# Editing a nanobody against a DUF1659 protein

The target was a DUF1659 domain-containing protein from Carboxydothermus.

Target sequence: MAVIANKVDTVLRLKLITGDDGSGNPVYAFRSYNNIKPAANNEDLYAVAVALAELTGLPLNGVFRNDTELLYNVQTGG

Starting nanobody, numbered sequentially along its chain: QVQLVESGGGLVQAGGSLRLSCAASGRTSSLDAMGWFRQAPGKEREFVAAIDLMINETYYADSVKGRFTISRDNAKNTVYLQMNSLKPEDTAVYYCAAVDDPWFYVTRPSDYKYWGQGTQVTVSS

Modelled complex:
């Protein structure tokens, strides 16, 4: 059995700080960007995330990459 | 179209525990987050807890940190709120809510598109 994965979709999600709750705890907002080329490397995606966060004027607290993969058995490619 | 159904509410004595469930059905693959809000009589609806469904991060209101835990069951599209050390101040109708917007604020009720009917939690002295 030879199962391989093919990335078919990639989403870039930014975690941004929008302020605090009056007690010093951060309040968060999220921005997701769909239709990212699955072949994009992480360094380039991170650089894009930084640029996008700068456009919002909000501090960037996290950058997430979410990939969807199709798994299939190459022995059944029949 | 996503439908949310809460369960698990009831009457409990102070110091006790309850576990709320929220089952999501319909086009649930588009959901970005699910959470819990509550509303006591005469008060505005307030944020309790949320979980980001993409990254599995959890968020809590200060008033419930350390006492409440939100979790999910991926196989059932169900989110839970474990409520421990309950206080009379926790008495409210608890609503499950969900976001299907790629741009949202975690604690803002207006960003949540789908809402359940609510389940009553009553904590007696």
């Amino acid at each position: 059995m030879a199962v391989i994965a093919n990335k078919v979709d990639t989403v870039l999600r930014l975690k941004l700080i929008t302020g605090d709750d009056g007690s010093g705890n951060p309040v968060y907002a999220f921005r997701s960007y769909n239709n990212i080329k699955p072949a994009a490397n992480n360094e380039d995606l991170y650089a894009v995330a930084v640029a996008l966060a700068e456009l919002t004027g909000l501090p960037l607290n996290g950058v997430f990459r979410n990939d969807t993969e199709l798994l299939y058995n190459v022995q059944t490619g029949g | 179209q996503v439908q949310l159904v809460e369960s698990g509410g009831g009457l409990v004595q102070a110091g006790g525990s309850l576990r709320l469930s929220c089952a999501a059905s319909g086009r649930t693959s588009s959901l970005d987050a699910m959470g819990w809000f509550r509303q006591a009589p005469g008060k505005e609806r307030e944020f309790v807890a949320a979980i980001d469904l993409m990254i599995n991060e959890t968020y809590y209101a200060d008033s419930v940190k350390g006492r409440f835990t939100i979790s999910r069951d991926n196989a059932k599209n169900t989110v839970y709120l474990q409520m421990n050390s309950l206080k009379p101040e926790d008495t409210a109708v608890y609503y499950c809510a969900a976001v299907d917007d790629p741009w949202f604020y975690v604690t803002r009720p207006s960003d949540y598109k789908y809402w359940g009917q609510g389940t009553q939690v009553t904590v007696s002295s």

All structures and outcomes here were computed, and none was measured in an experiment.

## M54Q, E57L and Y59P

Together, M54Q, E57L and Y59P were expected to weaken binding greatly relative to the starting design. The variant could not be placed reliably on the target. Originally, the binder's M54 had touched target V11, R13 and N66, its E57 had formed a salt bridge with target K15, and its Y59 had rested against target K15, Y28 and F30. Disturbing any of these could have been responsible.

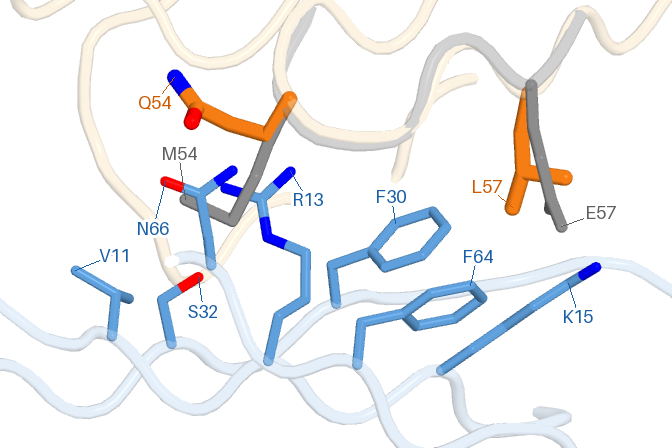
M54Q and E57L are overlaid on the earlier pose near target R13, K15 and N66, with old side chains gray, new ones orange and target residues blue. Here and below, any dashes link polar atoms that lie close in one sampled model; the text follows the consensus of the predictions, so the two can differ.

## M54W, P102D and V106I

After M54W, P102D and V106I, the binder was predicted to hold the target far more tightly, and this variant became the running best. The larger W54 kept methionine's partners and also reached target F64. Binder positions 102 and 106 retained their backbone hydrogen bonds to target S32 and Y28, while the unedited W103 gained contacts with target L16, A29 and F30. Broader packing plausibly helped, but no single edit could be credited.

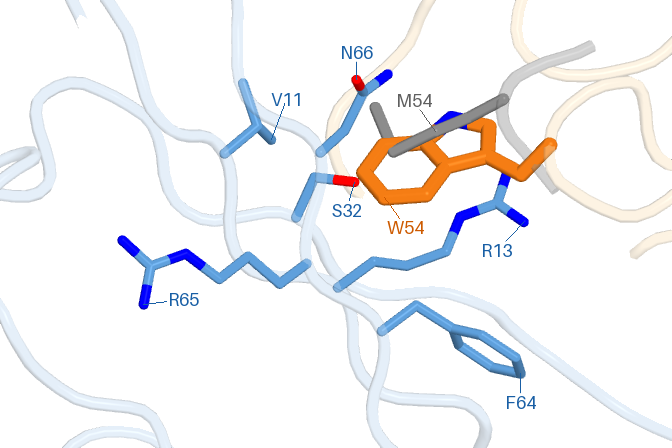
M54W is shown among target V11, R13, F64 and N66.

## I106L

Scoring I106L suggested poorer binding than the running best, so isoleucine stayed. Both residues made a backbone hydrogen bond with target Y28 and lay against target F30, leaving the loss unexplained by contacts. One possibility is that isoleucine, which branches closer to the backbone, better suited an extended strand.

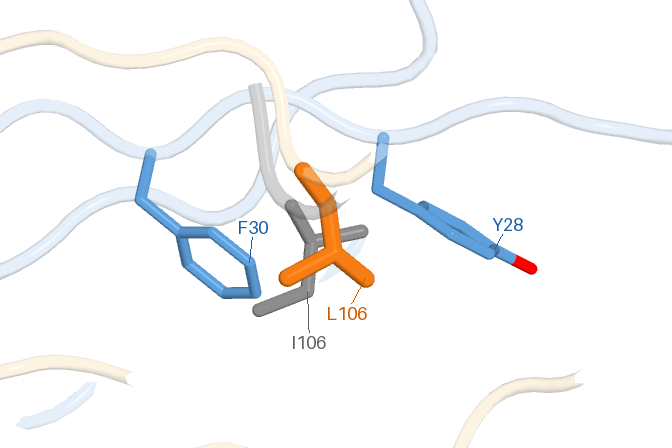
I106L is shown beside target Y28 and F30.

## W54F and T107D

The pair W54F and T107D was expected to weaken binding and was dropped. The smaller ring of F54 no longer reached target F64, although binder I55 and Y59 regained contact with target F30. D107, like threonine, only grazed target V27. Either the shorter reach or the added charge could have been the cost.

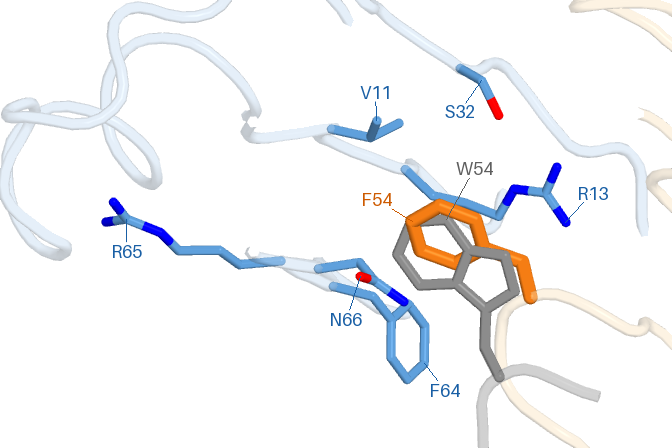
W54F is shown among target V11, R13, F64 and N66.

## I55M and I106V

With I55M and I106V, the modelled binder held on far more loosely than the running best. M55 still met target F64, and V106 kept its backbone bond while touching target Y28 and F30. Elsewhere, however, binder D32 lost its salt bridge to target R13. That indirect change may have mattered, though it could not be traced to either edit.

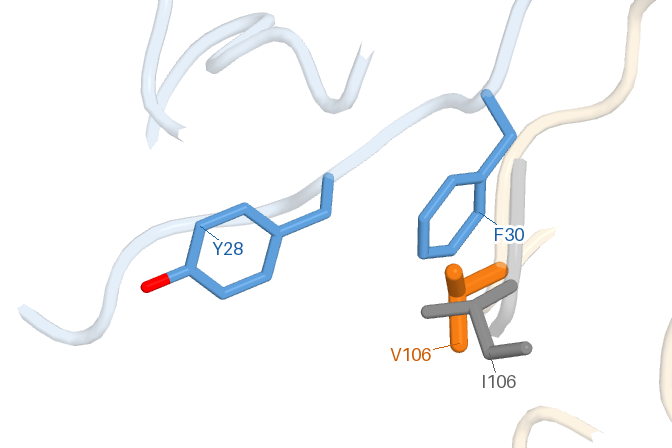
I106V is shown beside target Y28 and F30.

## W54M and D102P

Scoring the reversions W54M and D102P suggested poorer binding, so neither was kept. M54 fell short of target F64, and binder W103 lost target L16, A29 and F30, while P102 held target S32 just as aspartate had. This supported a contribution from W54, D102 or both to the earlier gain, perhaps partly through the seating of W103.

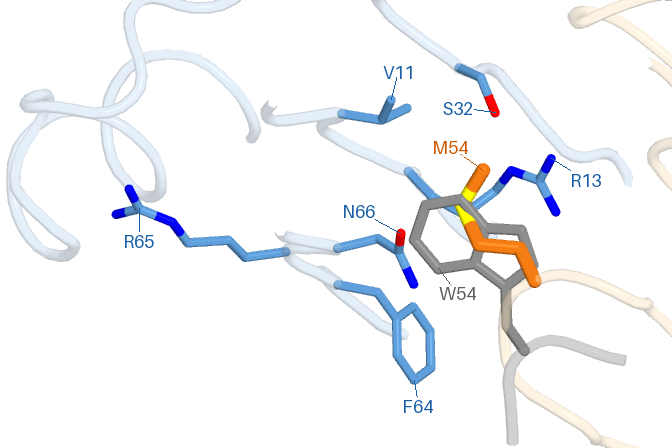
W54M is shown among target V11, R13, F64 and N66.

## E57W

E57W alone was expected to weaken binding severely. No dependable bound arrangement emerged. The binder's glutamate, in CDR2, had paired with the positive charge of target K15. A bulky, neutral tryptophan cannot make that salt bridge, so lost charge pairing, crowding or both were likely causes.

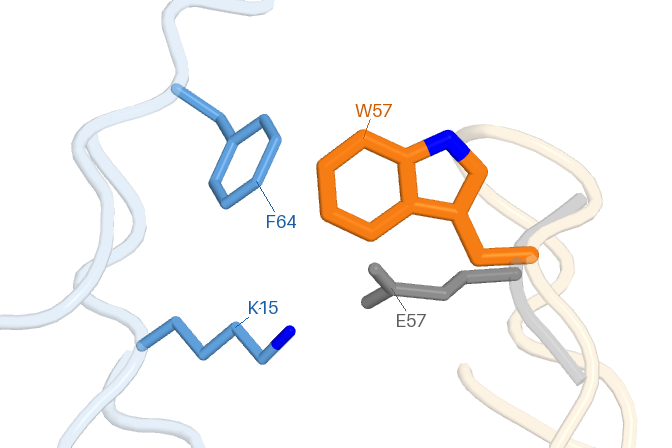
E57W is shown near target K15 and F64.

## T107A

After T107A, the binder was predicted to grip more tightly, making this the running best. Threonine in CDR3 had only brushed target V27, whereas alanine settled against N25 and P26 in a target loop. Binder F47 joined it on both residues, and binder Y59 reached target P26. Binder D62 gave up a hydrogen bond to target N25 but escaped the like charge of target D21. The smaller side chain apparently let the loop fit closer.

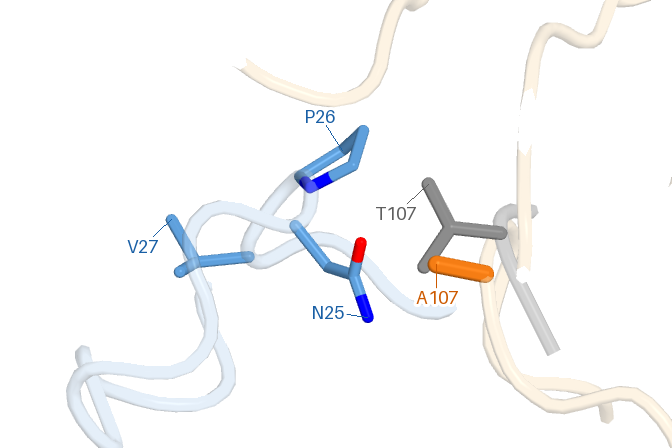
T107A is shown beside target N25, P26 and V27.

## F104M

Scoring F104M suggested poorer binding, and phenylalanine was retained. Methionine preserved both the backbone hydrogen bond and the packing with target F30. Around it, binder W103 traded target F30 for L58, and binder Y59 lost its contacts with target K15. A flat, rigid ring may have supported this aromatic patch better than a flexible chain did.

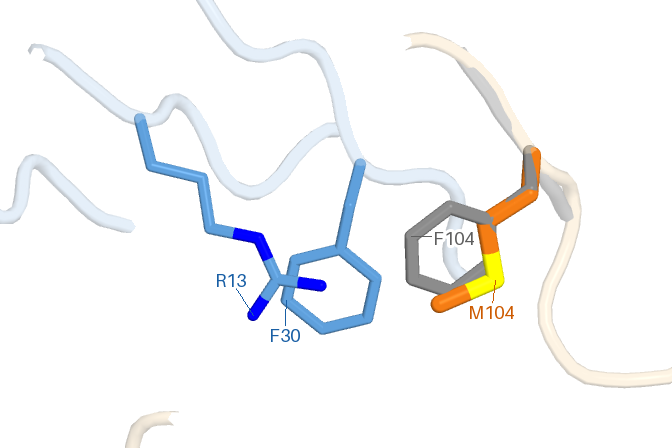
F104M is shown near target R13 and F30.

## D52N and W54D

D52N with W54D was expected to improve binding, and both edits entered the running best. N52 gave up the salt bridge to target R13 and only skimmed target F30. D54 took over that bridge, sacrificing tryptophan's contacts with target V11, F64 and N66. Binder I55 also gained target F30 and binder W103 gained target L58, while binder Y59 lost target K15.

In effect, the negative charge moved along CDR2. It may have met the arginine better from position 54, although neither edit was tested alone.

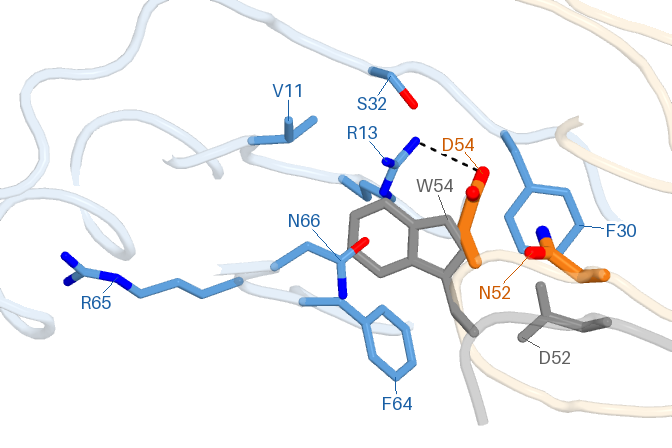
W54D and D52N are shown with target R13, F30, F64 and N66.

## I55V, Y105L and I106T

After I55V, Y105L and I106T, the predicted hold was far looser than that of the running best. The complex was too uncertain to read new contacts from. Previously, I55 had covered target F30 and F64, Y105 target T18 and A29, and I106 target P26, Y28 and F30. All three replacements were smaller, and threonine was also polar, so the hydrophobic surface was probably eroded.

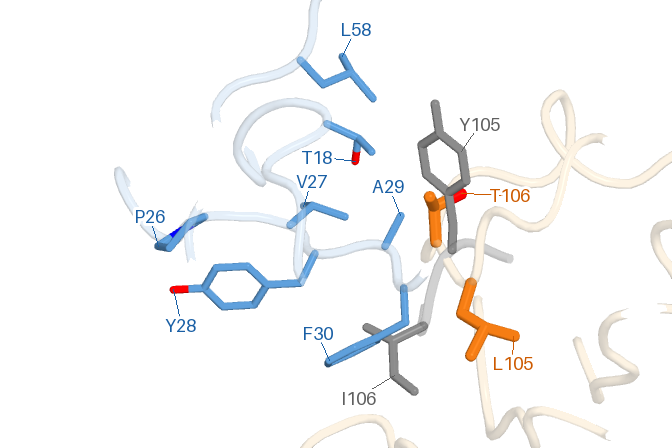
Y105L and I106T are shown with target T18, P26, Y28, A29 and F30.

## I106S and A107N

Scoring I106S with A107N suggested much poorer binding. The variant found no convincing position on the target. Polar side chains had replaced the isoleucine against target P26, Y28 and F30 and the alanine against target N25 and P26. Burying polar groups without hydrogen-bond partners is costly, which may explain the result.

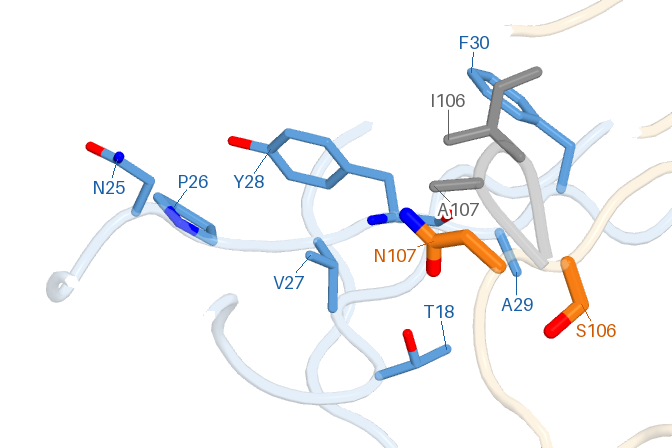
A107N and I106S are shown with target N25, P26, Y28 and F30.

## E57F and D102I

E57F and D102I together were expected to weaken binding sharply. No trustworthy complex was obtained. E57 had supplied the salt bridge to target K15, and D102 had lain against target S32. Although D102I could have contributed, every variant that replaced binder E57 fared badly, consistent with a need for that charge pair.

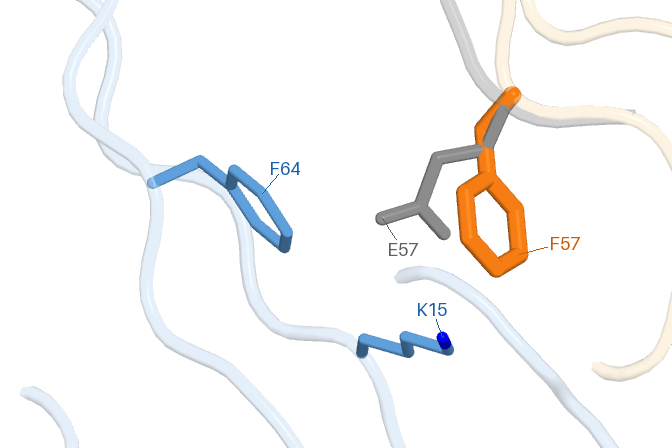
E57F is overlaid on the earlier pose near target K15 and F64.

## D54L

After D54L, the binder was computed to hold on far more loosely than the running best. Leucine still touched target R13 but could not pair with its charge, and binder D32 lost its bridge to that arginine too. Packing also lapsed between binder D102 and target S32, and between binder I106 and target P26. Because leucine roughly resembles aspartate in shape, this single edit pointed to the value of the charge.

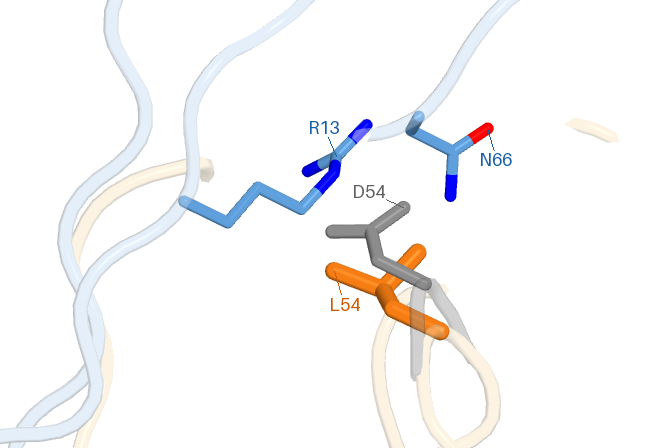
D54L is shown beside target R13 and N66.

## D54F and D102S

Scoring D54F with D102S suggested poorer binding, so both aspartates stayed. F54 leaned on target R13 without a salt bridge, and S102 kept only the backbone bond to target S32. The setback was smaller than with D54L, perhaps because an aromatic ring can interact favorably with arginine, though the second edit blurred the comparison.

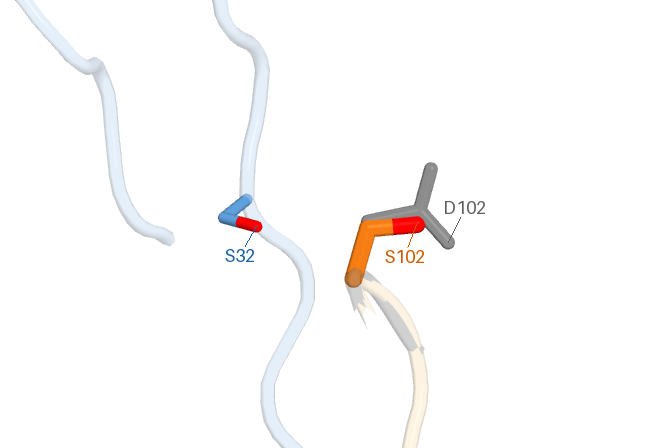
D102S is shown beside target S32.

## Y59L

Y59L was expected to weaken binding greatly. The variant had no reliable placement from which to judge leucine's contacts. In the running best, this CDR2 tyrosine spanned target P26, Y28 and F30. Aromatic rings pack well against proline and other aromatics, and leucine probably lacked the necessary reach and flat face.

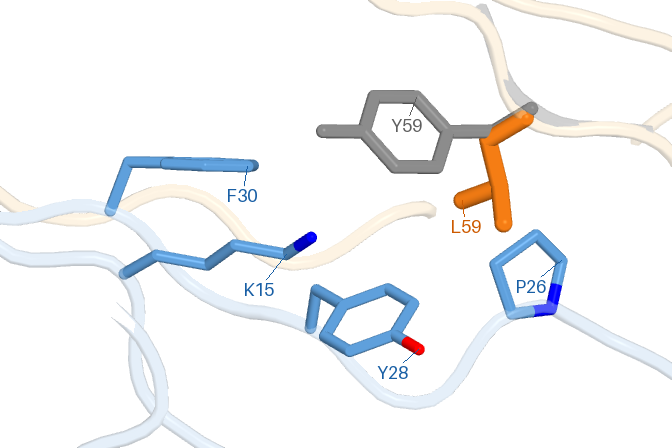
Y59L is overlaid on the earlier pose near target K15, P26, Y28 and F30.

## Y59I

With Y59I, the binder's predicted hold was far looser than that of the running best. Again, the bound arrangement remained uncertain. A second aliphatic shape had failed to replace tyrosine against target P26, Y28 and F30, strengthening the inference that hydrophobicity alone was insufficient there.

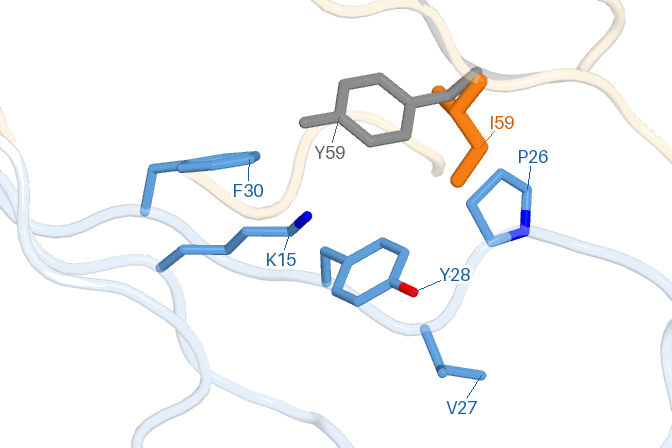
Y59I is overlaid on the earlier pose near target K15, P26, Y28 and F30.

## N52I and A107F

Scoring N52I with A107F suggested much poorer binding, and neither was kept. I52 made fuller contact with target F30, while F107 lay on target V27 and Y28 instead of N25 and P26. Some contacts appeared elsewhere, but binder F47 and Y59 both lost target P26. The large ring may have undone the close loop fit that alanine allowed, although N52I could have shared the blame.

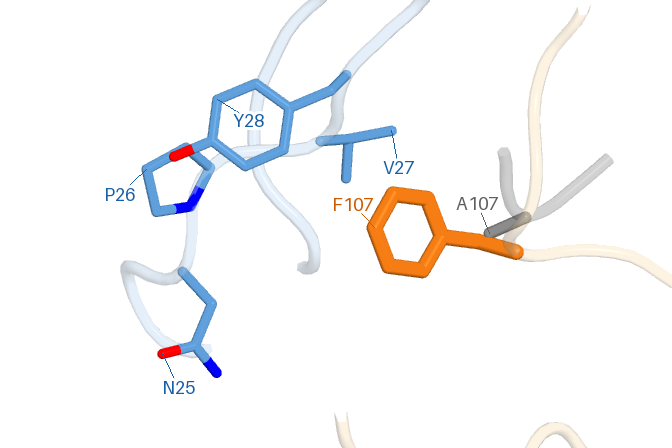
A107F is shown with target N25, P26, V27 and Y28.

## The overall best design

The best design carried D52N, M54D, P102D, V106I and T107A relative to the start. It was predicted to bind far better than the starting nanobody, and its interface was modelled with confidence.

Final sequence: QVQLVESGGGLVQAGGSLRLSCAASGRTSSLDAMGWFRQAPGKEREFVAAINLDINETYYADSVKGRFTISRDNAKNTVYLQMNSLKPEDTAVYYCAAVDDDWFYIARPSDYKYWGQGTQVTVSS

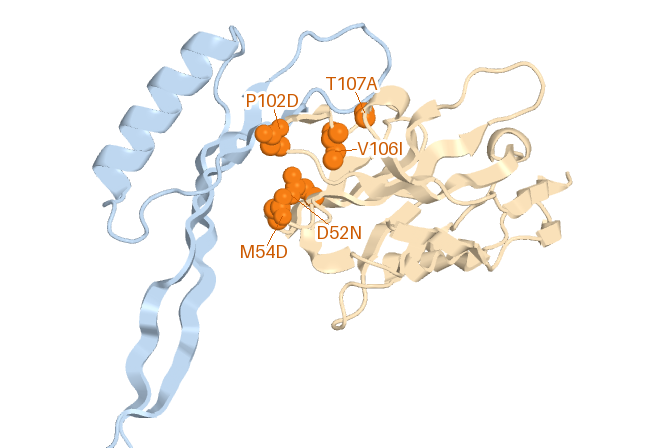
The whole final complex is shown with the target pale blue, the binder pale orange and the side chains that differ from the start as orange spheres.

## What this target wants from a binder

The predictions favored a CDR3 running along the target's strand, with binder positions 102, 104 and 106 making backbone hydrogen bonds to target S32, F30 and Y28. Side chains still mattered: phenylalanine was preferred to methionine at 104, and isoleucine to leucine at 106. Aspartate at 102 belonged to the best combination but was never tested alone. Binder I55, W103 and Y105 supplied the surrounding hydrophobic contacts.

They also favored acidic partners for the target's positive charges, with binder D32 and D54 at target R13 and binder E57 at target K15. Near target P26, the preferred fit combined a tyrosine at binder position 59 with a small alanine at 107, alongside framework F47.

The changes to avoid in this binder, by the same predictions, were removing the charge at 54 or 57 and replacing the ring at 59 with an aliphatic chain. Polar residues at 106 and larger ones at 107 also looked unfavorable, though that evidence came mostly from combined edits.